Student: Which surface of the target does this minibinder cover?

Tutor: A largely nonpolar patch of helices, strand and loops on a GIY-YIG domain-containing protein from Hyphomicrobiales. Every structure and effect on binding here is computed, with outcomes taken from an interface score rather than an experiment.

Student: The target sequence is: MSNLPFRPYTSVSPPTILWHGQSGVRYPFELWPIGTVFRDHPGVYIFCKPAANGNWDAVYIGETKSFQSRLTDGLAQHHQWVSIVHCGASHLCVMHVPGGLTLRERIETDLRRHIKTPCNLQ

The starting binder, our first reference, is: MTPEERRFIIEFFKQAYKHRRREYREYKKKAREEGSEYYRELAEEARLTMKNLARMIRRLEREEREAKAKQ

The predicted pose of the binder on its target:
């Protein structure tokens, strides 16, 4: 399976984090600091923070038709942004999902059912 | 968004900006010292992030000023 998404401005490869869904699927996400400039790709995203054991805790799980719009241009206008920051998020995980809204929602739901978020954001 | 929440978010983005600025400077230095395309690419990624953070800070500070002017 090819790795997606690729950032159009640089060739730097970010770390990969595996998040588990309730279905047992392991989803590969790219890990980037908050503020990263993303291109216009659809997918699933996870705001996250470092965990005490060297892993990552999910803070908020969402989907978007455009990483550029939701996570770059409109980041400060995200409907949960204040809560996400107060909960201690420092990074974003993104996974490109080109197959349409139904698929993105299915993946989002699968992750939300398994993953507990601190601060009860989901 | 309350004025207090907006100020909190502005400070969050400013700290993120300062952290990326430090990284940018270090990557630029390593790129020069080693002739490294890898560190040049890291520096460019940091530069783009800083530009985006600065844009968001300016927008929020403008909104803060406009909210105060309506009092």
């Amino acid at each position: 399976m090819s790795n997606l998404p690729f950032r159009p401005y640089t060739s730097v490869s970010p770390p990969t984090i595996l998040w588990h869904g309730q279905s047992g699927v392991r989803y590969p996400f790219e890990l980037w600091p908050i503020g990263t400039v993303f291109r216009d790709h659809p997918g699933v995203y996870i705001f996250c923070k470092p965990a005490a054991n060297g892993n990552w805790d999910a803070v908020y799980i969402g989907e978007t038709k455009s990483f550029q719009s939701r996570l770059t241009d409109g980041l400060a206008q995200h409907h949960q942004w204040v809560s996400i920051v107060h909960c201690g998020a420092s990074h974003l995980c993104v996974m490109h999902v080109p197959g349409g809204l139904t698929l993105r929602e299915r993946i989002e739901t699968d992750l939300r059912r398994h993953i507990k978020t601190p601060c009860n954001l989901q | 968004m309350t004025p207090e929440e907006r100020r909190f978010i502005i400070e969050f983005f400013k700290q993120a900006y300062k952290h990326r600025r430090r990284e940018y400077r270090e990557y630029k230095k390593k790129a020069r010292e080693e002739g490294s395309e890898y560190y040049r690419e890291l520096a460019e990624e940091a530069r783009l992030t800083m530009k985006n953070l600065a844009r968001m800070i300016r927008r929020l500070e403008r909104e803060e000023r406009e909210a105060k002017a309506k009092q």

How do they meet?

Tutor: The binder's first helix lays F8, I9, F12 and F13 around target W81, V82 and V85. Its second helix runs past target V12, W32, G35 and L75.

Student: What happens with binder substitutions M to F at position 1, E to Q at position 41 and E to Q at position 45?

Tutor: That mutant is inferior by the score. Binder F1 touches target V82 as methionine does. Binder Q41 gains a hydrogen bond to target S11, and Q45 adds target T10, which binder E44 loses. These contacts don't explain the decline.

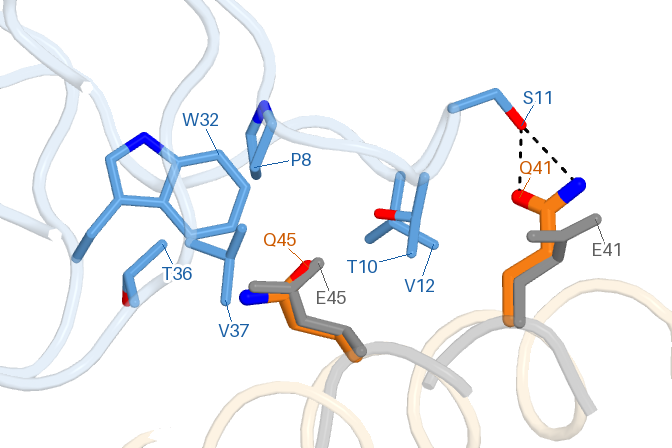
E to Q at positions 41 and 45 near target S11 and W32, with old side chains gray, new ones orange and target residues blue. These views use one predicted model apiece and draw its polar contacts as dashes; the discussion ignores those that don't recur across predictions.

Student: And I to W at position 9, L to M at position 48 and L to N at position 53?

Tutor: Far inferior by the score, with no reliably predicted arrangement. Tryptophan may crowd target W81, V82 and V85, or asparagine may suit target G35 poorly, but neither is isolated.

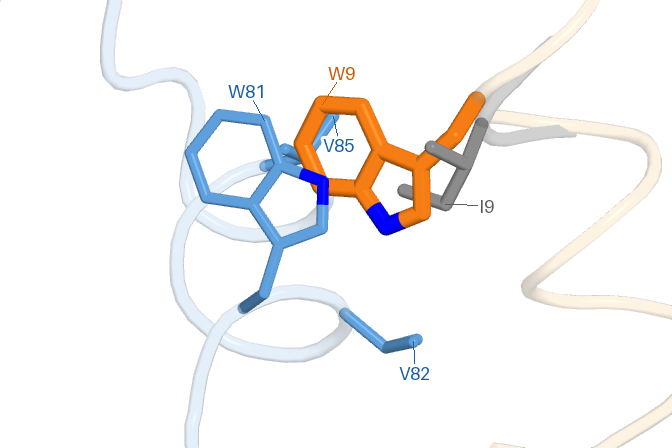
I to W at position 9, overlaid on the reference pose beside target W81, V82 and V85.

Student: What about F to A at position 12, E to Q at position 45 and M to L at position 56?

Tutor: By the score, it is inferior. Binder F12 rests against target I34, W81 and V85, whereas alanine only grazes V85. Binder Q45 and L56 retain target W32 and L75 respectively, so the missing ring is a plausible cause.

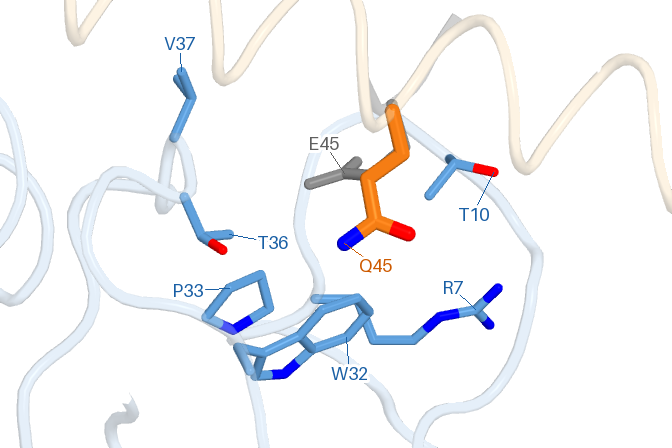
E to Q at position 45, near target T10 and W32.

Student: How about E to R at position 41, E to L at position 44 and R to F at position 59?

Tutor: This mutant is far inferior by the score. Binder R41 stays peripheral, L44 gives up target T10, and F59 settles against target Q77. On the other helix, binder I9 loses target V85, perhaps reflecting a shifted fit.

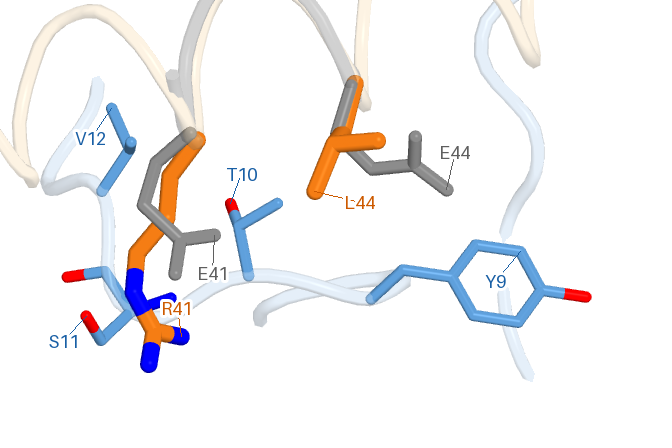
E to R at position 41 and E to L at position 44, near target T10 and V12.

Student: What does M to H at position 56 do?

Tutor: It is superior by the score and becomes the reference. On the second helix, histidine keeps methionine's contact with target L75, adds D73 and hydrogen-bonds to the T72 backbone. Binder R55 trades its own bond to that backbone for a salt bridge with target D73. A ring that both packs and bonds seems to suit this partly polar spot.

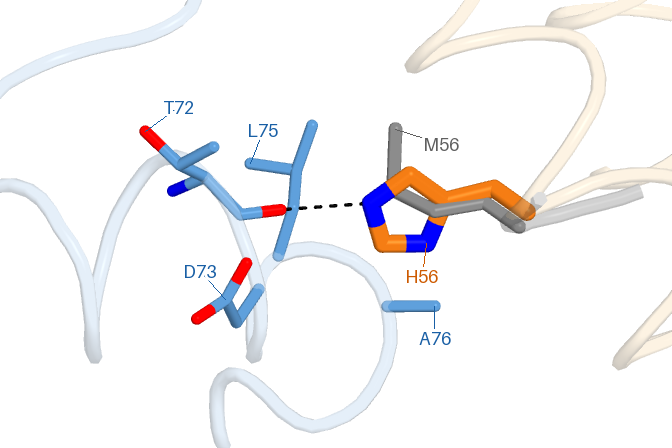
M to H at position 56, beside target T72, D73 and L75.

Student: And F to L at position 8, I to R at position 9 and L to V at position 53?

Tutor: The result is far inferior by the score. Binder L8 loses target V85 and H86, and V53 scarcely reaches target G35. Binder R9 bonds to the target A76 backbone but leaves V82 and V85. The lost packing probably outweighs that bond.

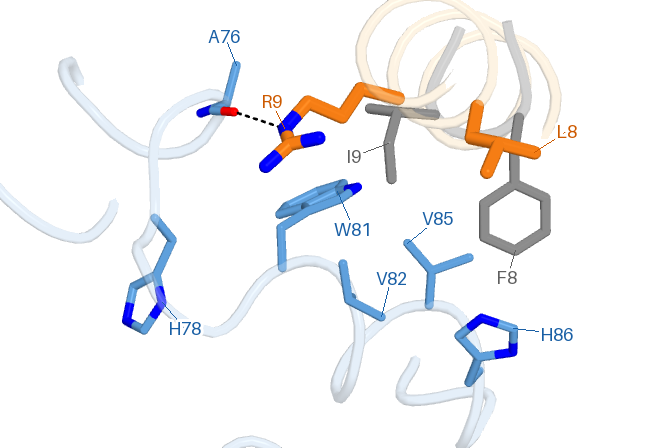
F to L at position 8 and I to R at position 9, near target A76, W81 and V85.

Student: What about I to Q at position 9 alone?

Tutor: Also far inferior by the score. Glutamine hydrogen-bonds to target W81 but abandons V82 and V85, while binder R59 and L60 lose their contacts. A long polar side chain apparently fits this hydrophobic patch poorly.

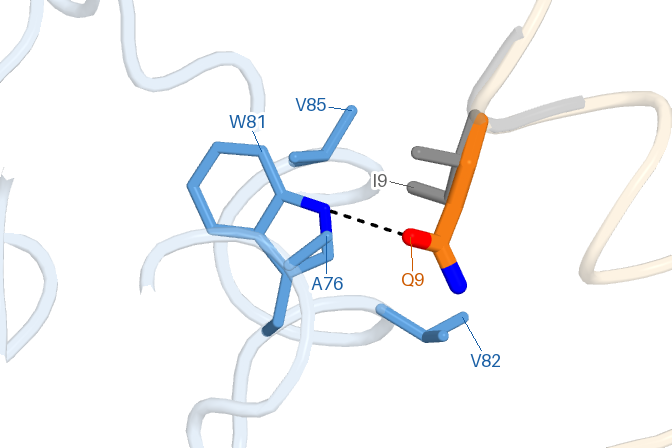
I to Q at position 9, beside target W81, V82 and V85.

Student: Take M to Y at position 1, E to V at position 45 and R to Q at position 55.

Tutor: The score is about level, so the reference stays. Binder Y1 gains a bond to the target A76 backbone, while V45 loses target W32 and a bond to T10, and Q55 forfeits the salt bridge to target D73. Gains and losses may cancel.

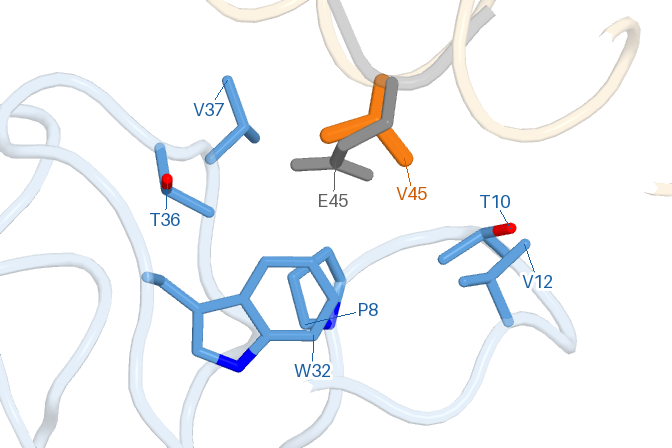
E to V at position 45, near target T10 and W32.

Student: And E to H at position 5?

Tutor: It is far inferior by the score. Both side chains lie against target V82 from the first helix, so the contacts offer no explanation. The lost negative charge might matter.

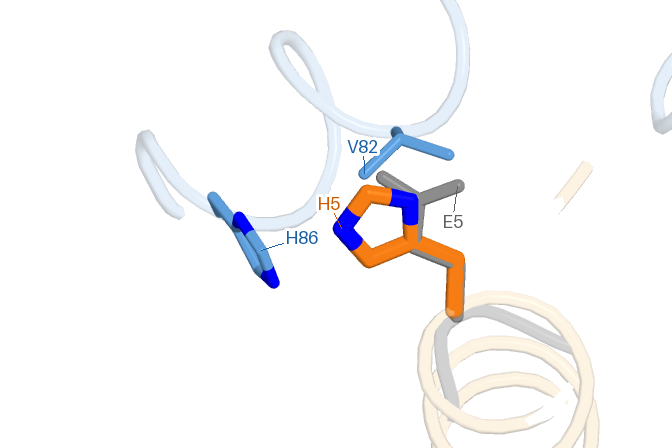
E to H at position 5, near target V82 and H86.

Student: What comes of I to S at position 9, K to R at position 29 and E to Q at position 45?

Tutor: This mutant is superior by the score, and all three substitutions enter the reference. Binder S9 swaps isoleucine's packing for a hydrogen bond to target W81. Binder R29 stays off the interface, and Q45 keeps target W32 but drops the bond to T10.

Glutamine at position 9 also bonds to target W81, so serine's smaller size may matter, though no single substitution can take the credit.

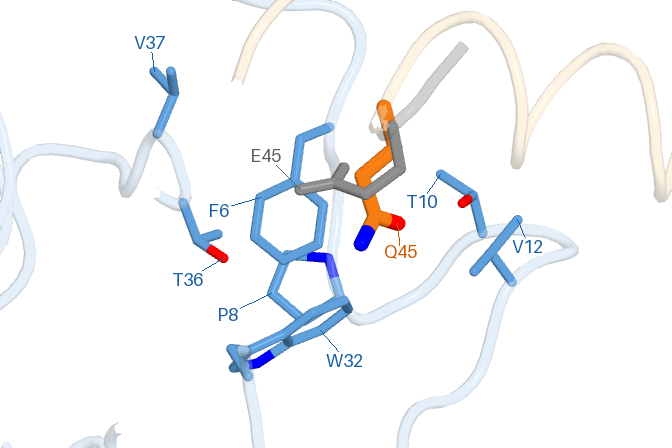
E to Q at position 45, near target T10, V12 and W32.

Student: How about F to R at position 12, E to L at position 41 and E to Q at position 44?

Tutor: Inferior by the score. Binder R12 bonds to the backbone of target V85 and A89 but leaves I34 and W81. Binder L41 still meets target V12, and Q44 remains unengaged. Polar bonds seem a poor exchange for aromatic packing here.

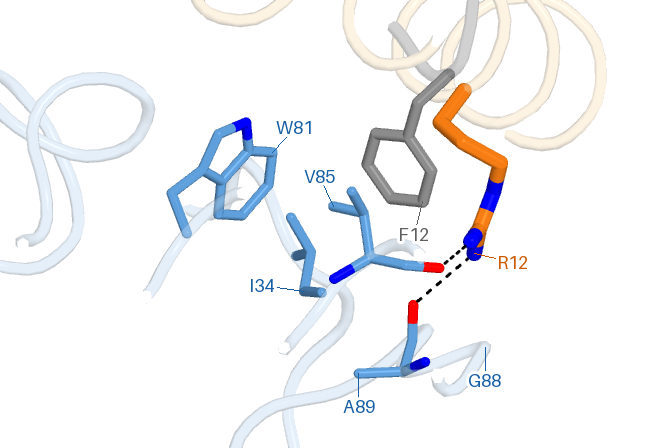
F to R at position 12, among target I34, W81, V85 and A89.

Student: And F to A at position 12, Q to E at position 45 and L to G at position 48?

Tutor: That combination is inferior by the score. Alanine again loses target I34 and W81, while binder E45 keeps target W32. Position 48 only skims target V37 either way, although glycine could destabilize the binder's helix.

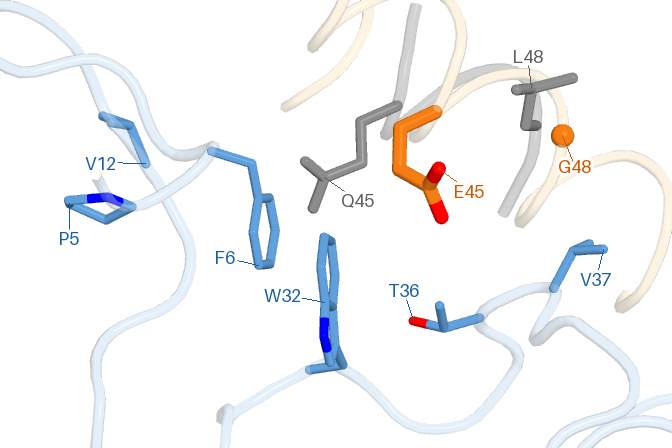
Q to E at position 45 and L to G at position 48, near target W32 and V37.

Student: What does L to R at position 53 do?

Tutor: By the score, it is far inferior. Leucine covers target G35, whereas arginine bonds to the I34 backbone, and binder R20 and R55 lose packing. Glycine's lack of a side chain probably favors a close nonpolar partner over a long charged one.

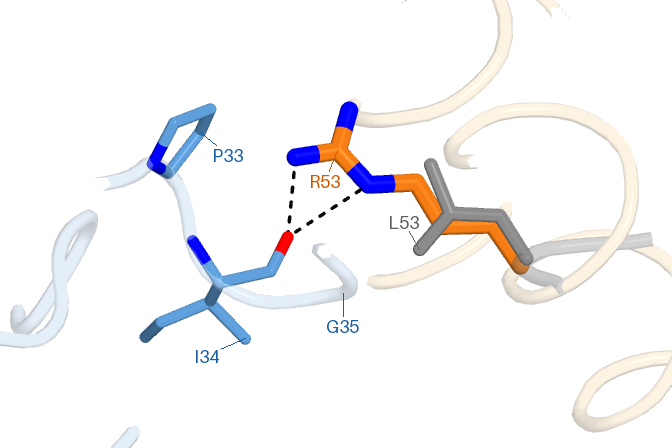
L to R at position 53, beside target I34 and G35.

Student: And R to L at position 20?

Tutor: It is inferior by the score. Arginine stretches from the first helix to target P33, while leucine makes no lasting contact, presumably lacking the reach.

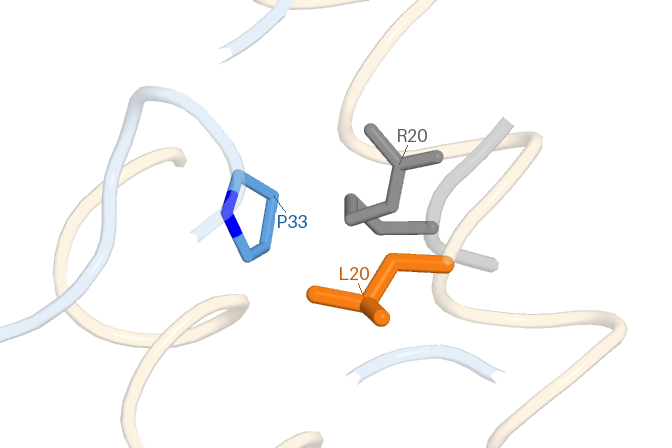
R to L at position 20, near target P33.

Student: What about E to Q at position 44 alone?

Tutor: The score is essentially unchanged, and the reference stays. Neither side chain engages the target consistently, so this charge seems dispensable.

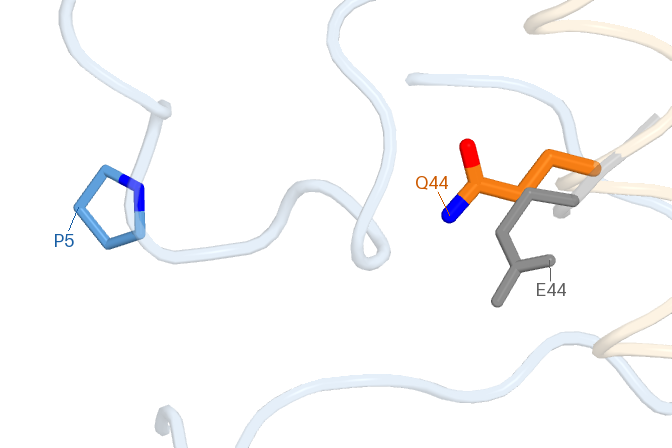
E to Q at position 44, with target P5.

Student: Take R to N at position 20, N to S at position 52 and L to V at position 53.

Tutor: That mutant is far inferior by the score. Binder N20 loses target P33, S52 loses the bond to the target G35 backbone, and V53 hardly meets that glycine. All three are shorter, suggesting a shared loss of reach.

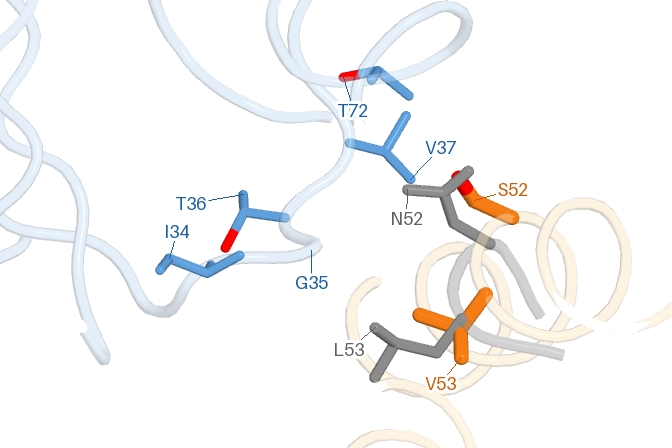
N to S at position 52 and L to V at position 53, near target G35 and V37.

Student: And F to M at position 8?

Tutor: It is about equal by the score and isn't kept. Methionine retains target V85 and exchanges H86 for V82, so a flexible nonpolar chain can apparently replace this ring.

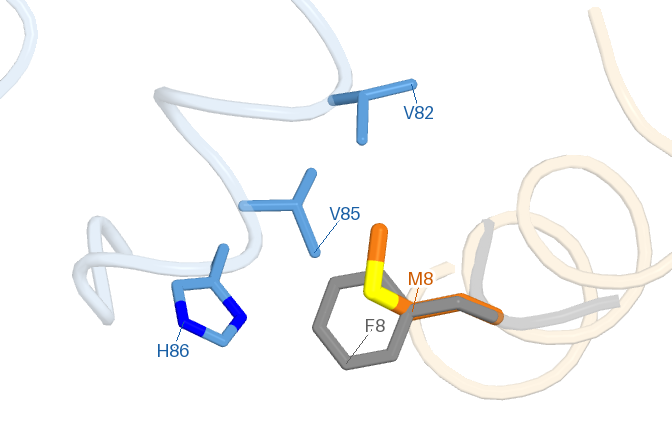
F to M at position 8, beside target V82, V85 and H86.

Student: What about Q to L at position 45?

Tutor: The score hardly moves, so glutamine stays. Leucine keeps target W32 and adds P8, T10 and V12, showing that extra contacts need not strengthen predicted binding.

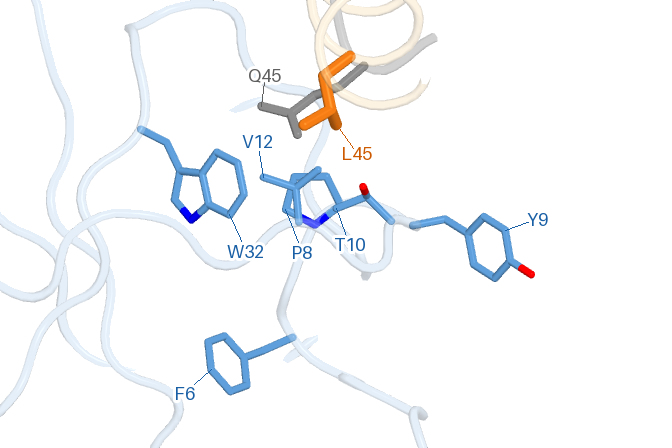
Q to L at position 45, among target P8, T10, V12 and W32.

Student: Which design is best overall?

Tutor: The one carrying S9, R29, Q45 and H56, which has a confidently predicted interface and is far superior to the start by the score: MTPEERRFSIEFFKQAYKHRRREYREYKRKAREEGSEYYRELAEQARLTMKNLARHIRRLEREEREAKAKQ

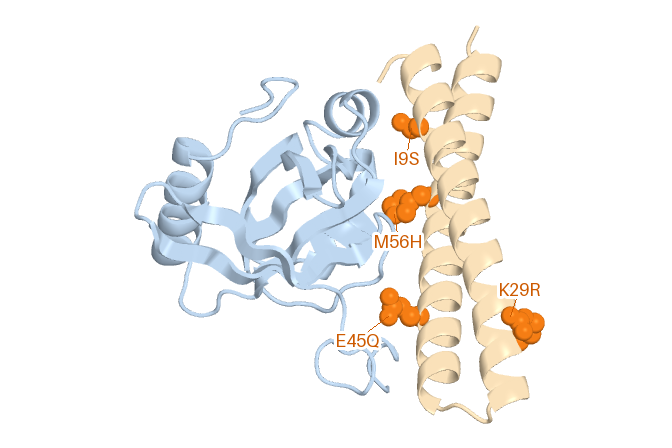
The final complex, with the target pale blue, the binder pale orange and side chains that differ from the start as orange spheres.

Student: So what does this target want from a binder?

Tutor: On the first helix, the predictions favor aromatic F12 against target I34, W81 and V85, phenylalanine or methionine at position 8, E5 beside target V82, and long R20 reaching target P33. Binder F13 also meets target W81 but is never varied. At position 9 they favor serine, at least with its accompanying substitutions.

On the second helix, they favor N52 for hydrogen bonding and L53 for packing at target G35, and H56 linking target T72 and L75, with binder R55 pairing with target D73. Positions 44 and 45 look tolerant. They disfavor histidine at 5, long polar or bulky residues at 9, losing the ring at 12, shortening position 20, and arginine at 53.